The target is a transposase IS30-like HTH domain-containing protein.

Target sequence: MDGYSYLTFNQRRKIEKLYGAGVRVADIAADTGRSVAAIYEELKRGYTGELDGNKRPKYSADVAQTTAQENIRRRGRRAAVR

Starting nanobody, numbered sequentially along the chain: QVQLVESGGGLAQAGGSLRLSCAASGRTSDIDITAWFRQPPGKEREFVAAGFSDDGSTYYADSVKGRFTISRDNAKNTVYLQMNSLKPEDTAVYYCAASDENRRGGGSPFHYWGQGTQVTVSS

Structure prediction before any mutation:
Amino acid sequence: MDGYSYLTFNQRRKIEKLYGAGVRVADIAADTGRSVAAIYEELKRGYTGELDGNKRPKYSADVAQTTAQENIRRRGRRAAVR
Amino acid sequence: QVQLVESGGGLAQAGGSLRLSCAASGRTSDIDITAWFRQPPGKEREFVAAGFSDDGSTYYADSVKGRFTISRDNAKNTVYLQMNSLKPEDTAVYYCAASDENRRGGGSPFHYWGQGTQVTVSS
């Protein structure tokens, strides 16, 4: 994880629109200034459980934002039992 | 609803220029992104360029970077694609498409599509 920024919700909405349009992940990575791997991790955070019209896993910015915040809560609630 | 109409297509020589227009009418205030796609003969439709209305950011396919520019005239509700240094591989039907920021779901984030305008570039 890069140490200089997290994705904003607005950036997630832009990824949602570009990915949903069928833009290749490499082009999204280049245009956002992030690695291809970082974009794939983001797509996993926003996976809705269904396919989009391009037969790719559908990405939702709302889902991704929720997942990111739930990951923060889970880390804070991680069981302290040894 | 929103309706999109493309214009400005036609014949060009390699190295030449064309400007495409995408005029929007109807309930256009909810449009957050307008994009250009193209469908070359015998191939699937592909992304060309996109412009976001909120911050003016733009995105381009690698094959057109430095040659094509997307821009917008808000007073006319029109998005342009300036195409310079045209190549025969730019030959395609060009479509504009728009996304409604208040709509969710569905298979595609682009809810409105124009009819397409043909661009033919000869060598």

Every structure and every change in binding described here is computed rather than measured.

On this prediction, A50L/R104K would make binding weaker. In the starting design, the first reference, A50 in CDR2 grazes target L18, while R104 in CDR3 forms a salt bridge with target D62 but sits near the like charge of target R13. The variant has no reliable pose, so neither substitution can be singled out.

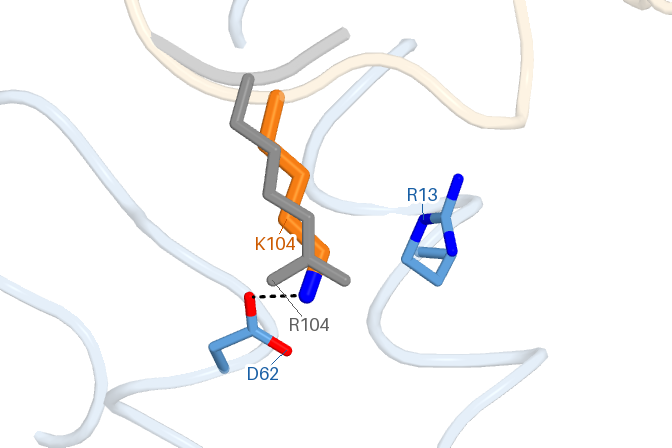
R104K is shown beside target R13 and D62, with the old side chain gray, the new one orange and target residues blue. Throughout, dashed lines are the polar contacts of just the one model drawn; a bond that most other predictions lack is treated as absent in the text.

F52R/S99D lowers predicted affinity. In the reference, F52 in CDR2 lies against target K14 and K17, and S99 in CDR3 hydrogen-bonds to that same K17. An arginine between two lysines could be repelled, although the variant's placement is too uncertain to confirm this.

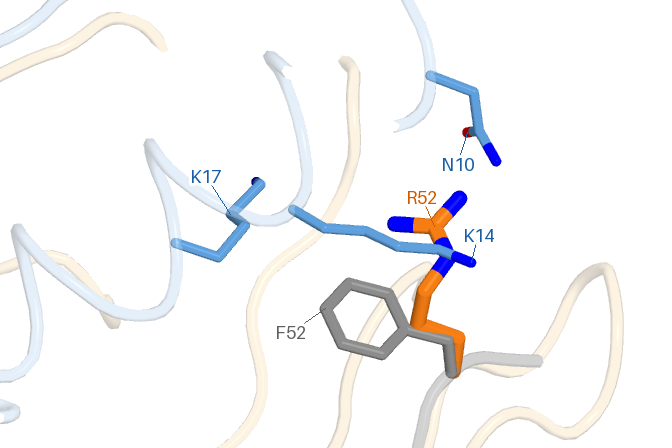
F52R is laid onto the reference pose near target N10, K14 and K17.

Applied to the reference, D32E/S99P/G106T/G107R is predicted to be roughly binding-neutral. In CDR1, E32 keeps the salt bridge to target K17 but loses the one to target R13, and in CDR3, P99 gives up serine's hydrogen bond. Meanwhile, T106 gains a backbone hydrogen bond to target K58, and R107 meets target D52 while retaining the backbone bond to target G53. Gains and losses may cancel, and the reference stays.

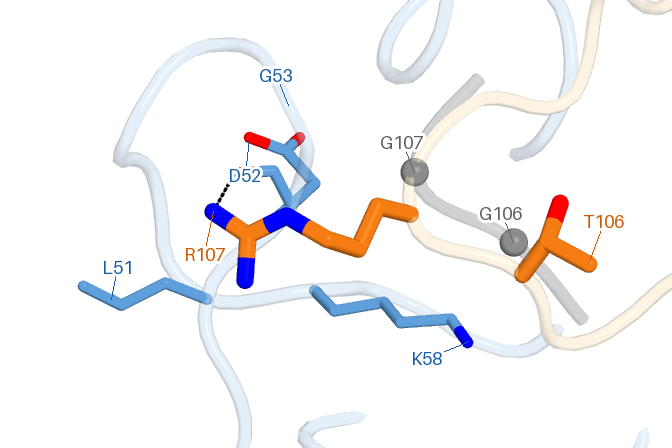
G107R and G106T are shown with target L51, D52, G53 and K58.

If D54S/Y59V/G107S/P109A is made, binding is likely to be poorer. Binder Y59 in CDR2 normally spans target K14, L18 and D31, and P109 in CDR3 rests on target K17 and G20. Shrinking both could cost packing, but with four substitutions and no dependable pose, that is only an inference.

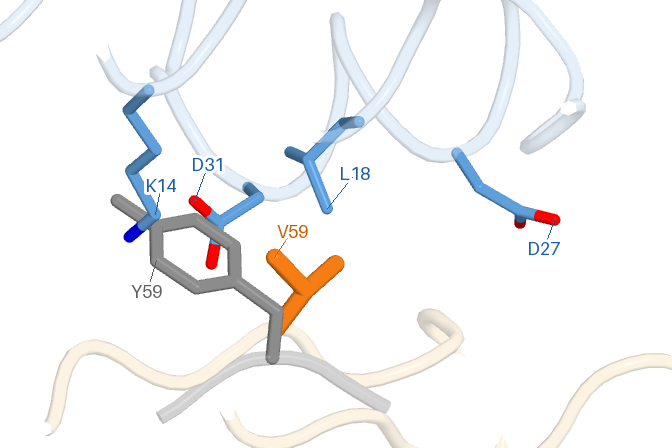
Y59V is shown with target K14, L18, D27 and D31.

A50R/R104K would weaken binding on this prediction. A long, charged side chain replaces the alanine beside hydrophobic target L18, and no convincing complex emerges. Both variants at binder position 50 also carry R104K, so crowding there cannot be separated from the loss of the arginine.

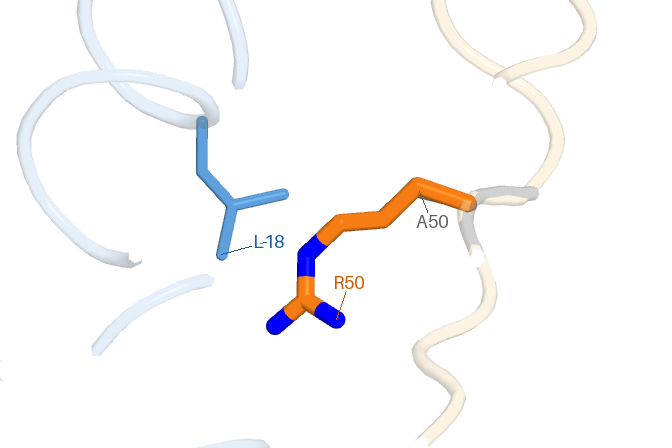
A50R is laid onto the reference pose beside target L18.

Y59A/S99F reduces the binder's expected affinity. It removes the ring that covers target L18 and puts a bulky side chain where serine hydrogen-bonds to target K17. Either could plausibly hurt, and the model cannot place the variant with confidence.

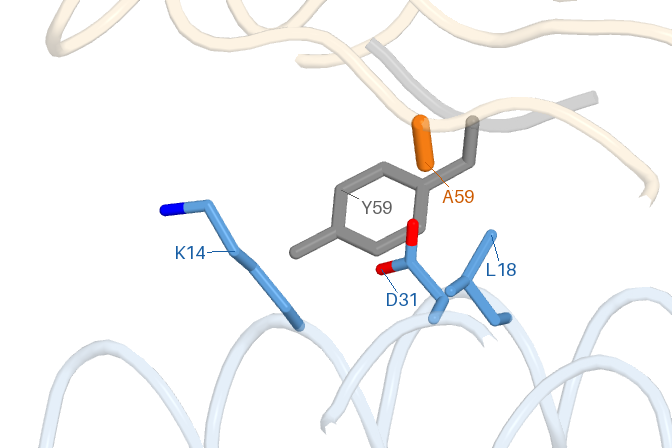
Y59A is shown with target K14, L18 and D31.

Against the reference, D54S/E101G/P109S/F110D is predicted to disfavor binding. Binder D54 and E101 make only glancing contacts, whereas P109 and F110 cover target G20 and A21. Polar replacements seem ill suited to that small nonpolar patch, though the pose is unresolved.

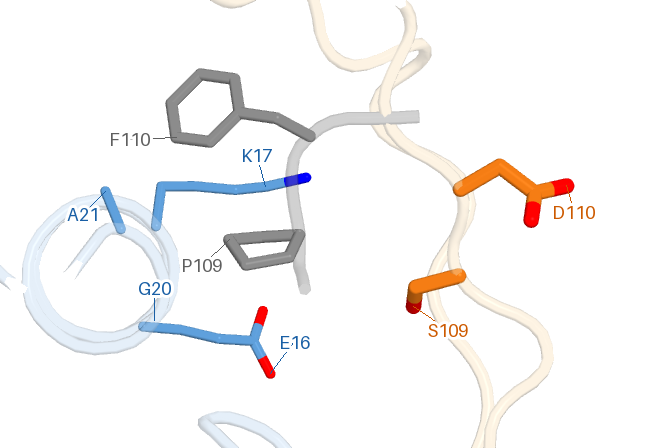
P109S and F110D are laid onto the reference pose near target E16, K17, G20 and A21.

With I33M/F52M, binding is likely to be better, and this variant becomes the reference. M33 in CDR1 keeps isoleucine's contact with target K17, while M52 only brushes target K14 and L18. The pose shifts: binder F47 leaves target L18 and reaches G22, binder Y59 reaches target V23, and binder E44 pairs with target K55, while binder S57 loses its hydrogen bond to target K14. The flexible methionines may let the nanobody settle differently, but neither is tested alone.

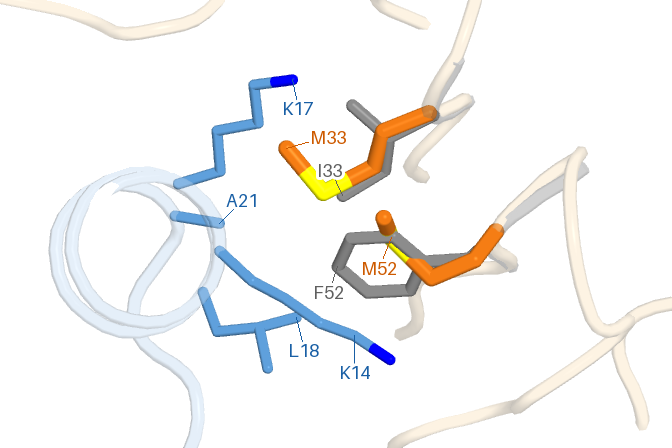
F52M and I33M are shown with target K14, K17, L18 and A21, with the old binder laid onto the new pose.

On this prediction, Y59A/F110W would make binding much weaker. Binder Y59 now covers target L18 and V23 and hydrogen-bonds to target D31, none of which alanine is likely to match. Tryptophan may also be too large where F110 meets target A21. No trustworthy pose is available to distinguish these effects.

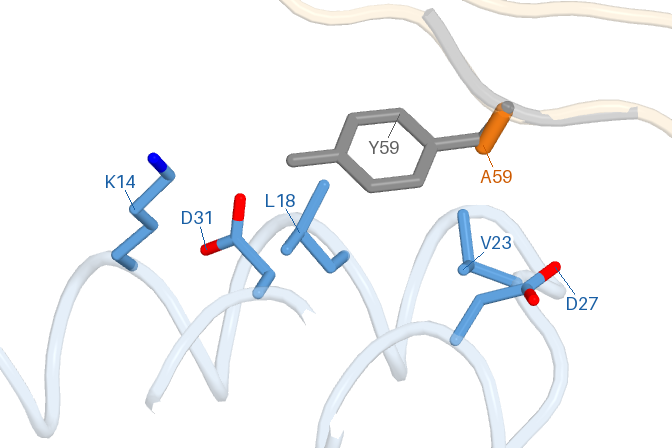
Y59A is laid onto the reference pose near target K14, L18, V23, D27 and D31.

S57T/Y59F leaves predicted affinity about unchanged and is not carried forward. Binder position 57 remains marginal, just touching target D31. F59 loses the hydrogen bond to that aspartate but still lies against it and against target L18 and V23. This suggests that the ring matters more than the hydroxyl.

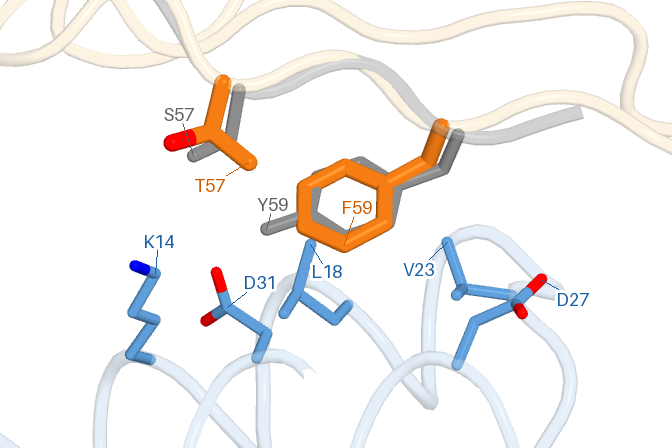
Y59F and S57T are shown with target K14, L18, V23, D27 and D31.

Applied to the reference, M33L/M52W/S57E/P109M strongly disfavors binding in the model. It replaces both methionines, brings an acid near target D31, and removes the proline seated on target K17, G20 and A21. Crowding and repulsion are both possible, but no credible pose shows which applies.

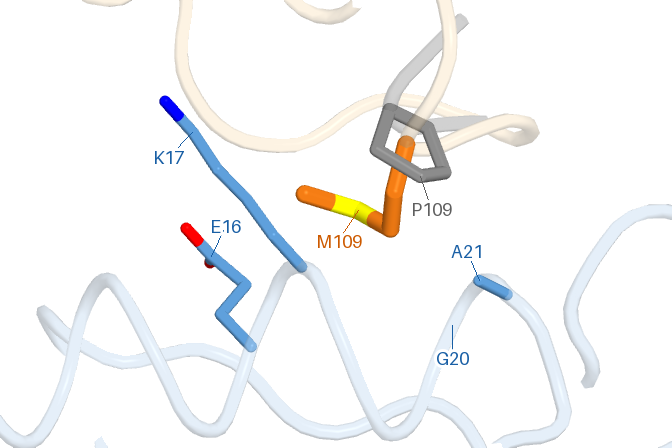
P109M is shown with target E16, K17, G20 and A21.

If R104Y/G106P is made, binding is likely to be stronger, so this variant is the new reference. Y104 gives up arginine's salt bridges to target E16 and D62, but lies against target R13 and K17 without a like charge. P106 nestles against target T48, K58 and S60, where glycine only skimmed K58. Binder S99 and the backbones of binder D100 and R103 gain hydrogen bonds to target K17, although the E44 salt bridge goes. Relieved repulsion and a stiffer CDR3 could both contribute.

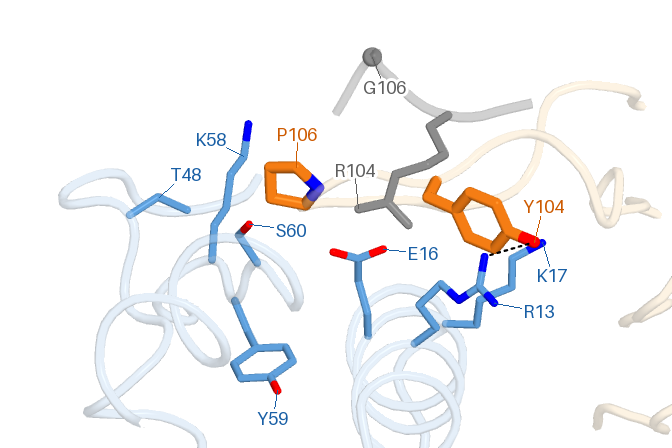
R104Y and G106P are shown with target R13, E16, K17, T48, K58, Y59 and S60.

Y104F/P109T is predicted to make binding weaker. F104 keeps target R13 but loses K17, and T109 retains only target G20 of proline's three partners. Binder P106 also pulls away from target T48 and S60, suggesting that these substitutions loosen the loop beyond their own positions.

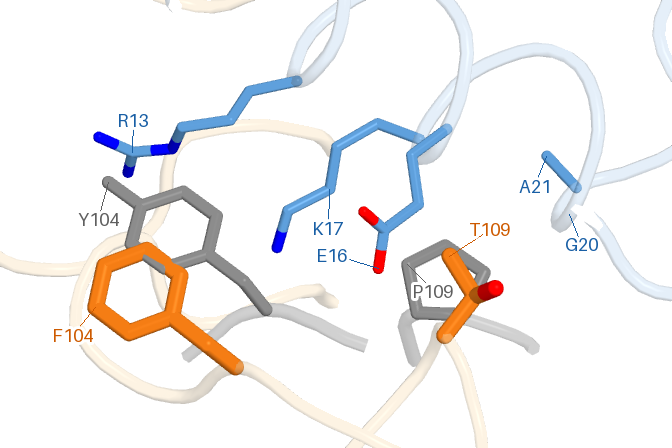
P109T and Y104F are shown with target R13, E16, K17, G20 and A21.

D32N/S57Q/Y59F/Y104G lowers the computed affinity. N32 still touches target K17 but cannot form a salt bridge, and G104 has no ring to lay against target R13 and K17. Q57 stays peripheral and F59 keeps its nonpolar contacts. Since Y59F was tolerated earlier, binder positions 32 and 104 are the likelier causes.

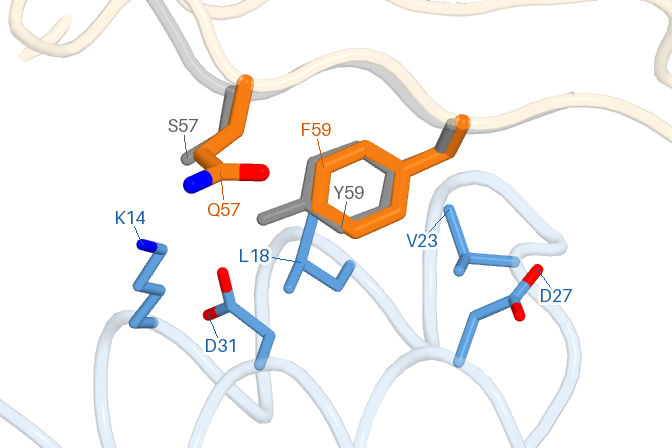
Y59F and S57Q are shown with target K14, L18, V23, D27 and D31.

Against the reference, R103Y/P109S is expected to disfavor binding sharply. Y103 preserves the backbone hydrogen bond to target K17, but S109 loses target G20 and A21, and binder M33 also leaves that alanine. Uncovering this patch may explain the drop, although the proline is never replaced alone.

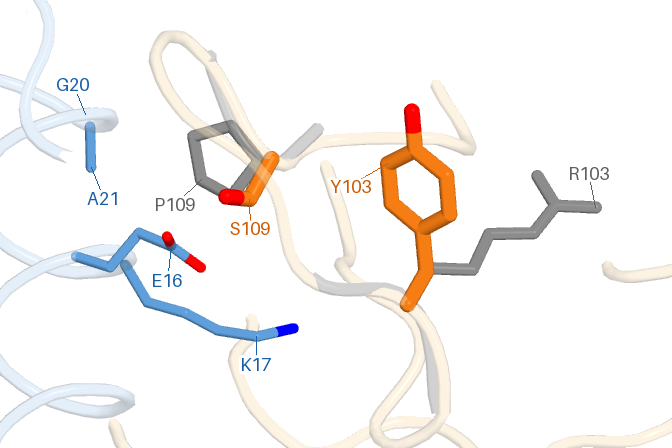
P109S and R103Y are shown with target E16, K17, G20 and A21.

With D32S/G107V, binding is likely to be far poorer. Serine removes a salt bridge to target K17, and valine adds a branched side chain where glycine passes close to target G20, K58 and Y59. The pose is uncertain, and since arginine was accommodated at binder position 107 in the starting pose, size alone is a doubtful explanation.

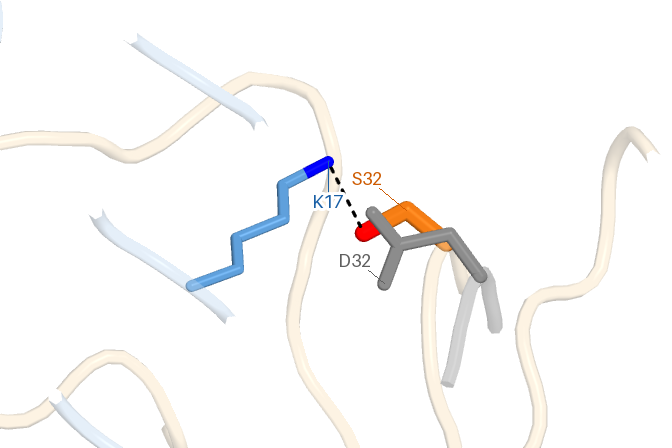
D32S is shown beside target K17.

On this prediction, D54S/S99D/E101R/H111D would make binding stronger, and it is carried forward. D99 turns serine's hydrogen bond to target K17 into a salt bridge, while binder D32 loses its own bridge to that lysine. R101 only grazes target K17, and S54 and D111 make no consistent contact. Binder Y59 gains a hydrogen bond to target K14, binder K65 pairs with target D27, and binder D55 no longer sits near the like charge of target D31. D99 is the most direct explanation but is not isolated, and its earlier pairing with F52R fared worse, so context appears to matter.

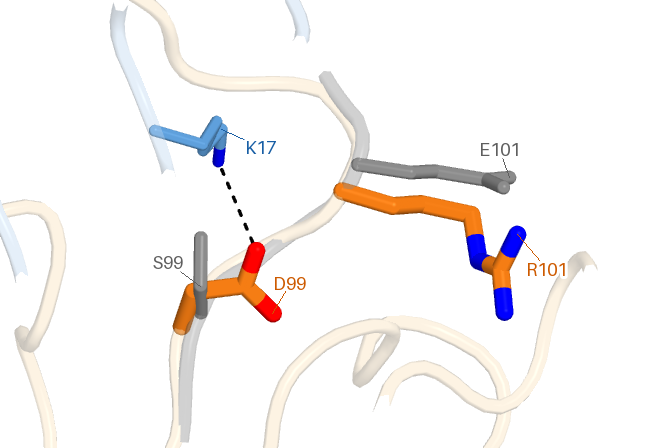
S99D and E101R are shown beside target K17.

This last variant is the best overall, with a confidently modelled interface and far better predicted binding than the start. It carries I33M/F52M/D54S/S99D/E101R/R104Y/G106P/H111D.

Final sequence: QVQLVESGGGLAQAGGSLRLSCAASGRTSDIDMTAWFRQPPGKEREFVAAGMSSDGSTYYADSVKGRFTISRDNAKNTVYLQMNSLKPEDTAVYYCAADDRNRYGPGSPFDYWGQGTQVTVSS

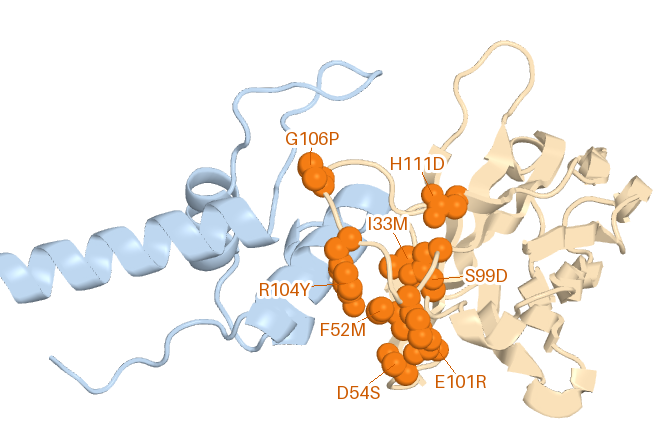
The final complex is shown with the target pale blue, the binder pale orange and side chains that differ from the start as orange spheres.

The predictions favor a binder organized around target K17, with an acid to pair with it (finally D99), backbone hydrogen bonds from binder positions 100 and 103, and M33 and Y104 alongside. Tyrosine at binder position 104 also suits target R13, apparently better than a positive charge does. The nonpolar stretch of target L18, G20, A21, G22 and V23 is covered by binder M33, F47, Y59, P109 and F110, while binder P106 reaches target T48, K58 and S60. Flexible M52 sits against target K14, and salt bridges join binder D55, D62 and K65 to target K14, R24 and D27, respectively.

The predictions favor keeping an aromatic ring at binder position 59, where the hydroxyl looks optional, and proline at 109, since every variant replacing it fares worse. They also caution against bulky side chains at binder positions 50 and 52, replacing F110, and leaving target K17 without an acidic partner. Each of these cautions rests on combined substitutions, so none is established for a single position.